# Antibody variants against a BrnT family toxin

The target is a bacterial BrnT family toxin.

Target sequence: MKFEYDSEKSVSNHNKHGINFHEAQSLWEDPEYIEIPAITSDEPQFLVIGKINGKHWSGVITYRGECIRIISVRRSRKEEIDLYES

Starting antibody Fv, numbered sequentially along each chain: VH: QVQLQQSGPRLVRPSQTLSLTCAISGDSITNKYFDWSWIRQSPSRGLEWLGRTFFLRGWLNDYAVSVKSRITVNPDTSRNQFTLQLNSVTPEDTALYYCARGGFGASKGNGGFAYWGQGTLVTVSS VL: QSALTQPASVSGSPGQSITISCTGTSSDFDDRNRFSWYQQHPDKAPKVLLYKTSKRPSGVSSRFSGSKSGNTASLTISGLQAEDQADYHCSSLGPRNKFVFGGGTKLTVL

The two are predicted to dock like this:
Amino acid sequence: MKFEYDSEKSVSNHNKHGINFHEAQSLWEDPEYIEIPAITSDEPQFLVIGKINGKHWSGVITYRGECIRIISVRRSRKEEIDLYES
Amino acid sequence: QVQLQQSGPRLVRPSQTLSLTCAISGDSITNKYFDWSWIRQSPSRGLEWLGRTFFLRGWLNDYAVSVKSRITVNPDTSRNQFTLQLNSVTPEDTALYYCARGGFGASKGNGGFAYWGQGTLVTVSS
Amino acid sequence: QSALTQPASVSGSPGQSITISCTGTSSDFDDRNRFSWYQQHPDKAPKVLLYKTSKRPSGVSSRFSGSKSGNTASLTISGLQAEDQADYHCSSLGPRNKFVFGGGTKLTVL
Repeated sequence: MKFEYDSEKSVSNHNKHGINFHEAQSLWEDPEYIEIPAITSDEPQFLVIGKINGKHWSGVITYRGECIRIISVRRSRKEEIDLYES
Repeated sequence: QVQLQQSGPRLVRPSQTLSLTCAISGDSITNKYFDWSWIRQSPSRGLEWLGRTFFLRGWLNDYAVSVKSRITVNPDTSRNQFTLQLNSVTPEDTALYYCARGGFGASKGNGGFAYWGQGTLVTVSS
Repeated sequence: QSALTQPASVSGSPGQSITISCTGTSSDFDDRNRFSWYQQHPDKAPKVLLYKTSKRPSGVSSRFSGSKSGNTASLTISGLQAEDQADYHCSSLGPRNKFVFGGGTKLTVL
């Protein structure tokens, strides 16, 4: 897998949510991660839900050819945890 | 208890559109914990997932790459049902078609297809 | 053609245990842990036996169990019974979380 992201957004994401986009790439190492479509009006976006070190994280992404572009990452909400653990 | 009842024509001519309907009882098509899929089965291809529709803050669709250019799955909330439309069919689309409930939910078989319609054998020939 | 490979057939005698394998053939299935297993009798819709690799829905006999090692999931049927004679299908999430089915395995009970 190849990843890309805005480095300034990665720094601000770490300050706000406690994870940068390099660390967030560990979501795809979780064998039970799920990806669902997100509601968008323009470029298709997806929500990826997975565990990193026993904690649930949710990332908003888009695809740029073969690359995964990480847009934002935060702790999973209860309904997202319920989807993942179901 | 959840039941899925299929209806639609069993014979479709090449180049036409295959249309099938799946009526849901015992659950709501807007239940955010489940998705609503079409799956087909043929001797040469086995089971093949075609696509789904589901409601998560709005209607979303997800289609198999092999049929993405020809498929539409439409929900109908007033009748609590969903449809399959497969355009420009060929004899290779001859199969037994199933609707199924899959899931995102915290309960009732959401990691697999726990409820299936009765199946509709659709033949594509002239 | 399937990205999930199953043996075409397996057989066993009543009371024995048998195992059916399901192997992902591409790196996109490596280390995935969301395999499902379905039993299908002739002229019937598939019935889910297992989801999330090893979880049984309510009403499925504990004789059915599942496991995974690497990209290979296994369905084990213990205490084989005549009614277990059926086709068995595995499925998993493929690339972009698209569902994929294996080619199926015919189980014959001798």

However plausible they seem, the structures and binding effects described here are computed, not measured.

## 1. Heavy-chain G58V and light-chain R32T

Engineered into the starting antibody, these mutations loosen predicted binding. Light-chain R32, in CDR-L1, lies against target Y33 and hydrogen-bonds to its backbone, while heavy-chain G58, in CDR-H2, only grazes target I39. Threonine lacks arginine's reach, and valine restricts a backbone that glycine leaves flexible. Either could matter, but the mutant cannot be placed reliably on the target. The starting antibody remains the working design.

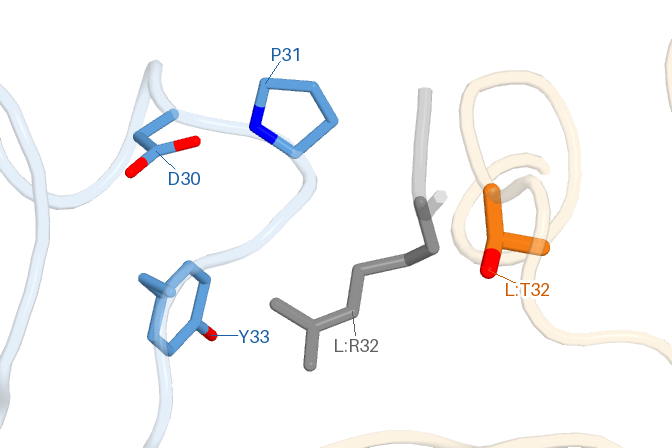
Light-chain R32T near target D30, P31 and Y33, with the old side chain gray, the new one orange and target residues blue. The close-ups each come from a single predicted structure, whose polar contacts are dashed; the text counts only contacts that most of the models share.

## 2. Heavy-chain F54Y and light-chain R34I

In the predictions, this pair appears to compromise binding. Heavy-chain F54, in CDR-H2, rests on target P37. Light-chain R34, in CDR-L1, contacts target E32 and I34 and hydrogen-bonds to the E32 backbone. An isoleucine side chain cannot make that bond, and tyrosine brings a hydroxyl to a nonpolar contact. With no dependable structure for the mutant, both explanations are tentative. Neither mutation is kept.

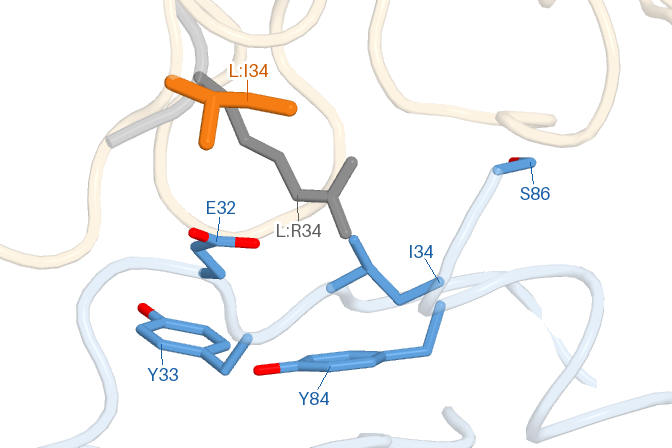
Light-chain R34I, overlaid on the earlier design's pose, near target E32, Y33 and I34.

## 3. Heavy-chain L60F and light-chain T53V

What these mutations do is boost predicted binding. At heavy-chain position 60 in CDR-H2, phenylalanine covers the same target residues as leucine: P37, A38 and I39. Light-chain position 53, in CDR-L2, has no lasting contact before or after. The benefit may be indirect, since heavy-chain Y33 now meets target L83 and S86, and light-chain N97 gains a hydrogen bond to target E35. Both mutations enter the working design.

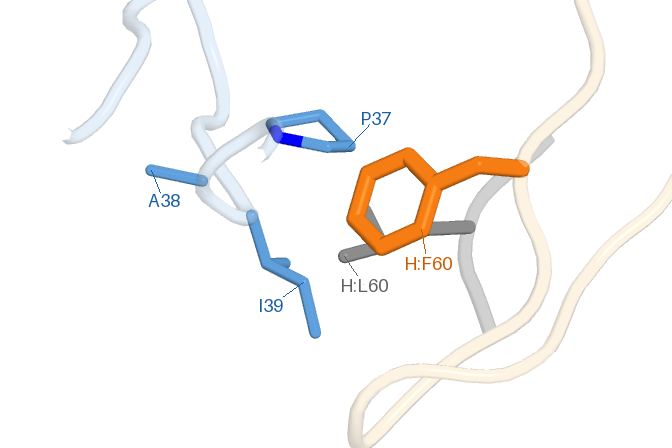
Heavy-chain L60F beside target P37, A38 and I39.

## 4. Heavy-chain L56F, F60L and K108N

With these three mutations, the antibody's modelled hold on the target tightens. In CDR-H2, heavy-chain L56 reaches only target I36, whereas F56 spans that strand residue and the helical E79, E80 and L83. Neighbouring heavy-chain R57 also settles against target E79 and E80.

The restored heavy-chain L60 touches just target I39 here, and N108 in CDR-H3 meets target S86 as lysine did. The broad ring at position 56 plausibly outweighs the loss of light-chain polar bonds to target E32 and E35, although its effect is not isolated. All three mutations are carried forward.

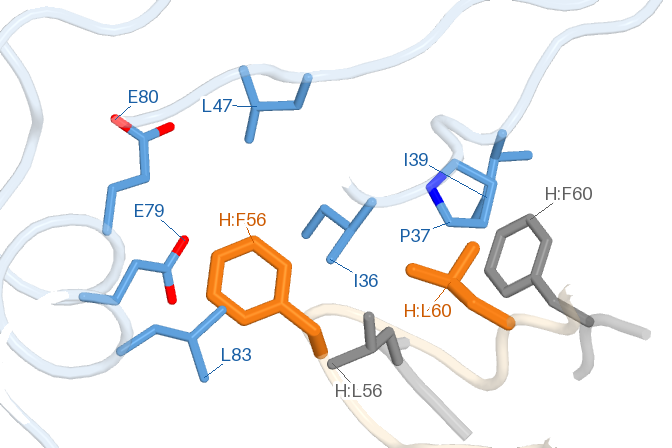
Heavy-chain L56F and F60L among target I36, P37, I39, E79, E80 and L83.

## 5. Heavy-chain K32P and light-chain D31R

Given this pair, binding is expected to improve. Heavy-chain position 32, in CDR-H1, stays at the fringe near target L83. Light-chain D31, in CDR-L1, skims target P31, and arginine extends that faint contact to W28 and E29. A positive charge may suit this acidic neighbourhood, and proline may steady its loop. Elsewhere some contacts disappear, but heavy-chain S107 gains hydrogen bonds to the backbone of target E85 and S86, and light-chain N97 regains its bond to target E35. This mutant becomes the working design.

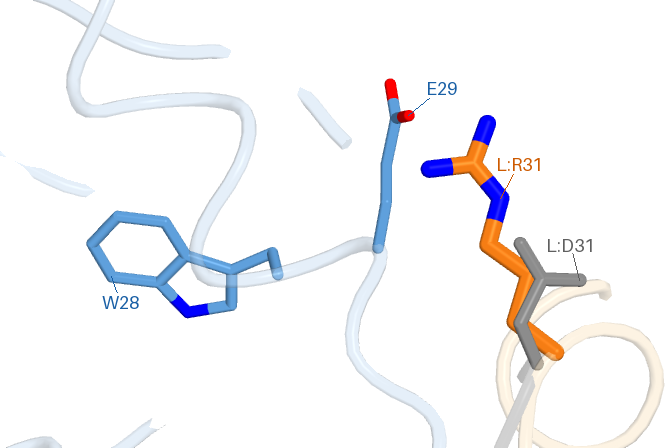
Light-chain D31R near target W28 and E29.

## 6. Heavy-chain D35L and light-chain K52E

Set against the working design, this mutant shows inferior predicted binding. Light-chain K52, in CDR-L2, sits just within reach of target E32, so glutamate brings two negative charges together. Heavy-chain position 35, in CDR-H1, does not engage the target in either form. Repulsion is a likely cost, and hydrogen bonds to target S86 and E35 also disappear. The pair is discarded.

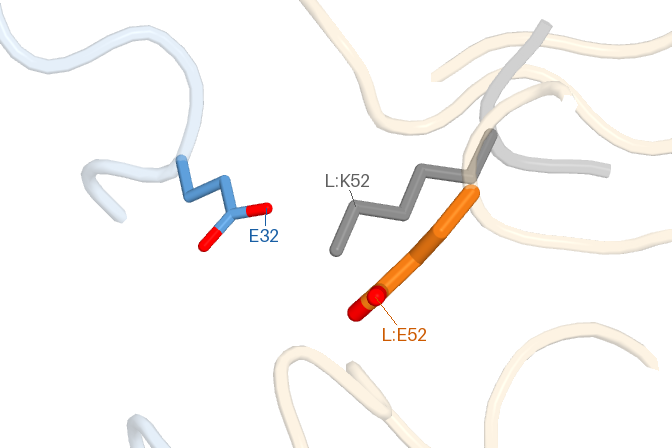
Light-chain K52E beside target E32.

## 7. Light-chain N33D and K52E

Introduced into the working design, these mutations loosen computed binding. In CDR-L1, light-chain D33 keeps asparagine's contact with target P31 and adds a backbone hydrogen bond. Light-chain E52, however, again faces target E32. Two setbacks sharing K52E strengthen the case for repulsion, though neither tests it alone. The working design stands.

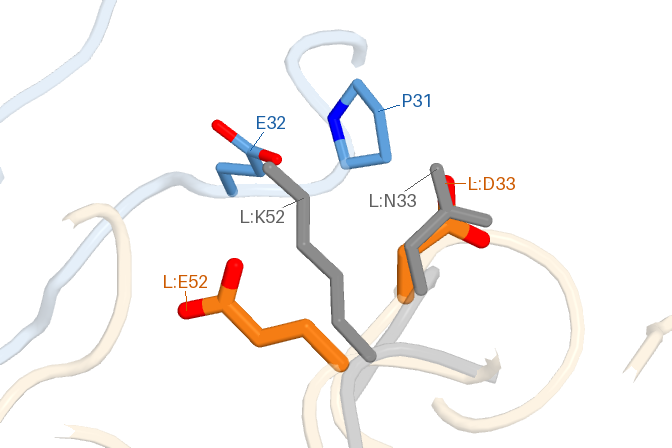
Light-chain N33D and K52E with target P31 and E32.

## 8. Heavy-chain R57Y and G105F

According to the calculations, this pair appears to compromise binding severely. Heavy-chain R57, in CDR-H2, forms salt bridges with target E79 and E80, despite lying near target R74. Tyrosine offers only a hydrogen bond to E80.

In CDR-H3, heavy-chain G105 makes a backbone hydrogen bond to target S86. Phenylalanine trades it for contact with target I34, I36 and L83, while heavy-chain F104 loses I36. The new nonpolar contact apparently cannot repay these losses, and neither mutation is retained.

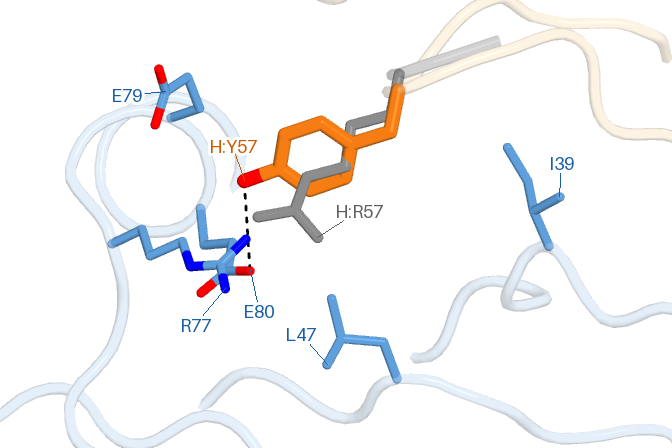
Heavy-chain R57Y near target R77, E79 and E80.

## 9. Heavy-chain F104V and N108P

What this CDR-H3 pair does, essentially, is leave predicted binding as it was. Heavy-chain F104 lies across target I34, I36 and L83, while the smaller valine keeps only L83. Heavy-chain position 108 has no persistent contact as either asparagine or proline. The contacts do not explain why the lost packing costs so little. The working design keeps F104 and N108.

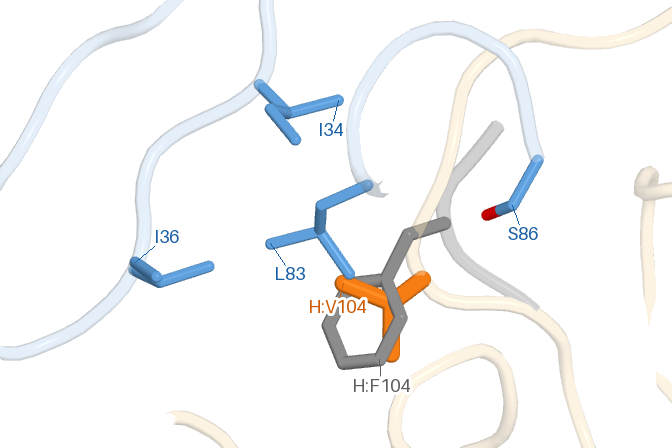
Heavy-chain F104V with target I34, I36, L83 and S86.

## 10. Heavy-chain A114V and light-chain R32N

With these mutations, the modelled hold on the target is about unchanged. Light-chain R32 lies along target Y33 and hydrogen-bonds to its backbone and side chain, whereas asparagine merely brushes target P31. Light-chain R34 picks up a bond to the Y33 backbone, which may partly compensate, although other hydrogen bonds lapse. Heavy-chain position 114, in CDR-H3, forms no stable contact either way. The pair is not adopted.

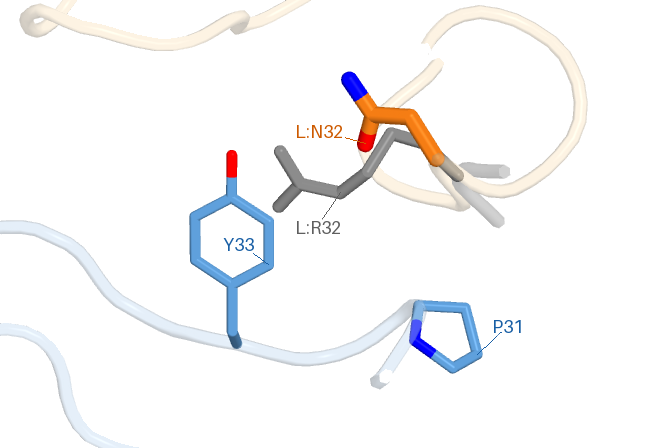
Light-chain R32N beside target P31 and Y33.

## 11. Heavy-chain Y33L and G58V

Given these mutations, the model expects diminished binding. Heavy-chain Y33, in CDR-H1, covers target D82, L83 and S86, at and just beyond the last helix. Leucine reaches only S86. Heavy-chain V58 makes fuller contact with target I39 than glycine does, but this may not offset the missing ring, or valine may itself strain the loop. Both mutations are dropped.

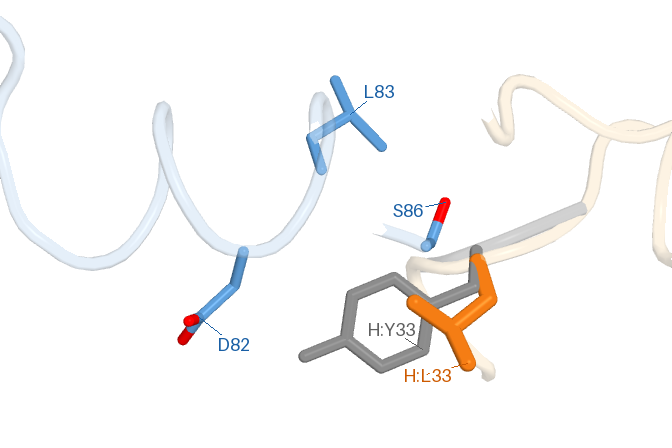
Heavy-chain Y33L near target D82, L83 and S86.

## 12. Heavy-chain F54L and G105F

Compared with the working design, this mutant has far inferior predicted binding. Heavy-chain F54 rests on target I36 and P37, and leucine holds neither. Heavy-chain F105 touches target L83 and this time preserves the backbone bond to S86. Yet heavy-chain S107 loses bonds to target E85 and S86, and heavy-chain Y33 loses L83. Bulk at position 105 may disturb the fit around the target's C-terminus. The working design is unchanged.

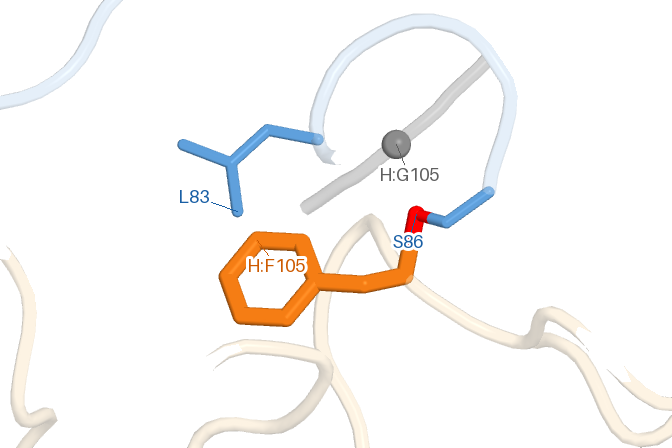
Heavy-chain G105F near target L83 and S86, with the old binder overlaid on the new pose.

## 13. Heavy-chain G105I and light-chain R34H

Built into the working design, these mutations greatly loosen predicted binding. Heavy-chain I105 forfeits glycine's bond to target S86 and scarcely reaches target I34, while heavy-chain S107 again loses bonds to the target's C-terminus. Light-chain H34 touches target E32 but lacks arginine's salt bridge and hydrogen bond. Every replacement of G105 accompanies a large decline, suggesting a need for glycine, though each comes with a second mutation. This pair is set aside.

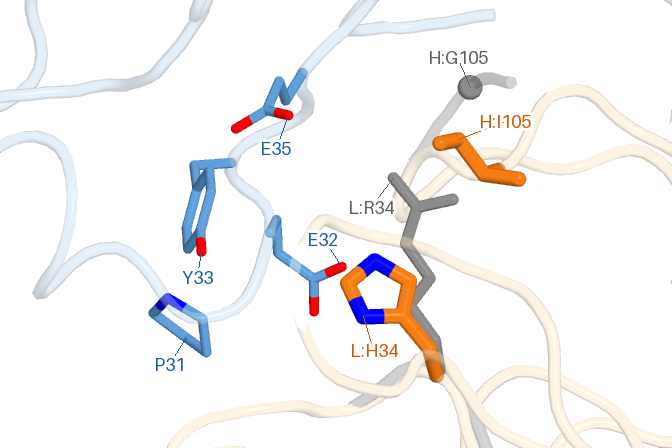
Heavy-chain G105I and light-chain R34H with target P31, E32, Y33 and E35, the old binder overlaid on the new pose.

## 14. Light-chain R32Q and R34Y

As modelled, these mutations appear to weaken binding. Light-chain Q32 gives up arginine's contacts with target Y33 and only grazes P31. Light-chain Y34 hydrogen-bonds to the backbone of target E32 and Y33 but cannot form a salt bridge. Since mutant 10 tolerates losing R32, the missing charge at position 34 is the likelier cause. Both arginines stay.

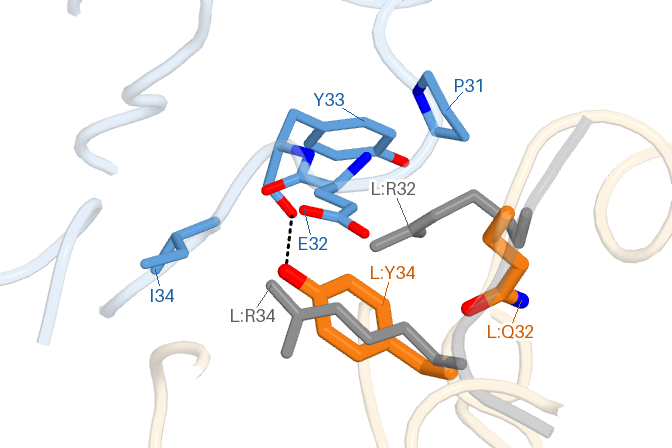
Light-chain R34Y and R32Q along target P31, E32, Y33 and I34.

## 15. Heavy-chain Y33D and N61F

The net effect of this pair is to reduce predicted binding. Aspartate at heavy-chain position 33 loses tyrosine's packing against target D82, L83 and S86, leaving only a glancing contact with S86. Heavy-chain position 61, in CDR-H2, remains marginal to target P37. As in mutant 11, the result suggests that the aromatic ring at position 33 is useful. Neither mutation is kept.

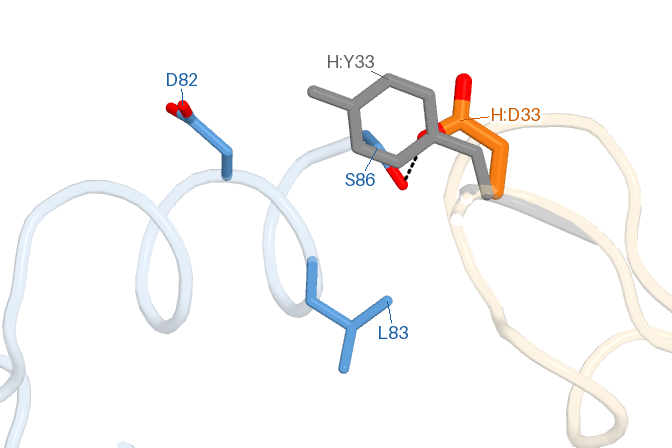
Heavy-chain Y33D near target D82, L83 and S86.

## 16. Heavy-chain L60F and light-chain R31Y

With this pair, the computed hold on the target loosens. Heavy-chain F60 adds target A38 to leucine's contacts with P37 and I39. Light-chain Y31 leaves the vicinity of target W28 and E29 to brush Y33, and heavy-chain S107 loses its bond to target E85. Because L60F also occurs in a favourable mutant, losing the positive charge near E29 may matter more, although the backgrounds differ. The pair is not carried forward.

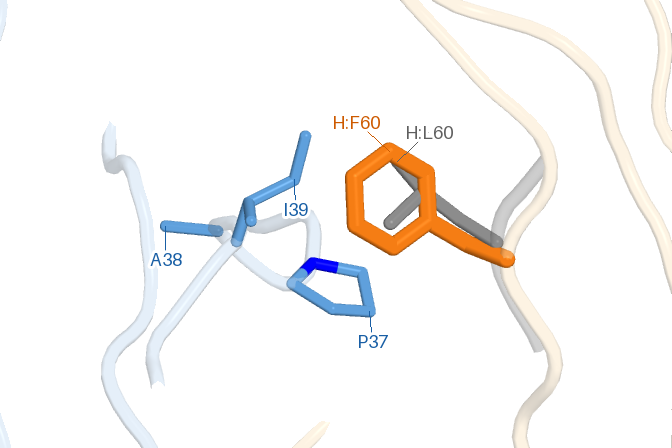
Heavy-chain L60F against target P37, A38 and I39.

## What the target wants from a binder

The best design is mutant 5, predicted to bind far better than the starting antibody, with a confidently modelled interface. It carries heavy-chain K32P, L56F and K108N and light-chain D31R and T53V.

Final sequence: VH: QVQLQQSGPRLVRPSQTLSLTCAISGDSITNPYFDWSWIRQSPSRGLEWLGRTFFFRGWLNDYAVSVKSRITVNPDTSRNQFTLQLNSVTPEDTALYYCARGGFGASNGNGGFAYWGQGTLVTVSS VL: QSALTQPASVSGSPGQSITISCTGTSSDFDRRNRFSWYQQHPDKAPKVLLYKVSKRPSGVSSRFSGSKSGNTASLTISGLQAEDQADYHCSSLGPRNKFVFGGGTKLTVL

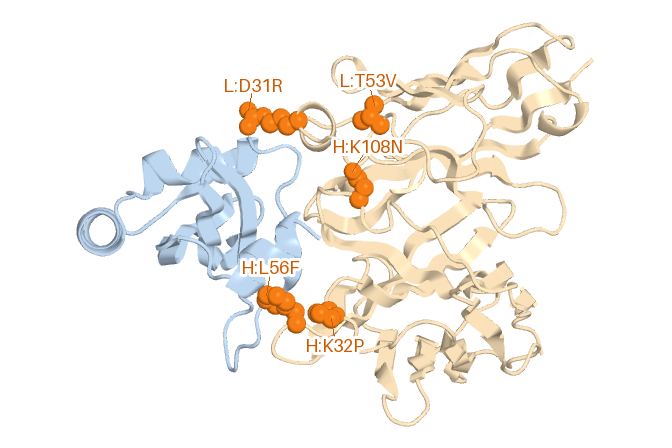
The final complex, with the target pale blue, the binder pale orange and side chains that differ from the start as orange spheres.

The predictions favor aromatic side chains over the target's nonpolar strand and final helix: heavy-chain F54 on I36 and P37, F56 between I36 and L83, and Y33 on D82, L83 and S86. Heavy-chain position 60 accommodates leucine or phenylalanine, and position 104 appears to tolerate valine. Glycine is favored at heavy-chain position 105, where the CDR-H3 backbone hydrogen-bonds to the target's C-terminus.

Near the acidic patches, the predictions favor positive charge: heavy-chain R57 at target E79 and E80, light-chain R34 at target E32 and, more tentatively, light-chain R31 near target E29. They disfavor glutamate at light-chain position 52, loss of those salt bridges, smaller replacements for heavy-chain Y33 or F54 and, above all, bulk at heavy-chain position 105. Because every mutant combines mutations, each of these preferences remains an inference.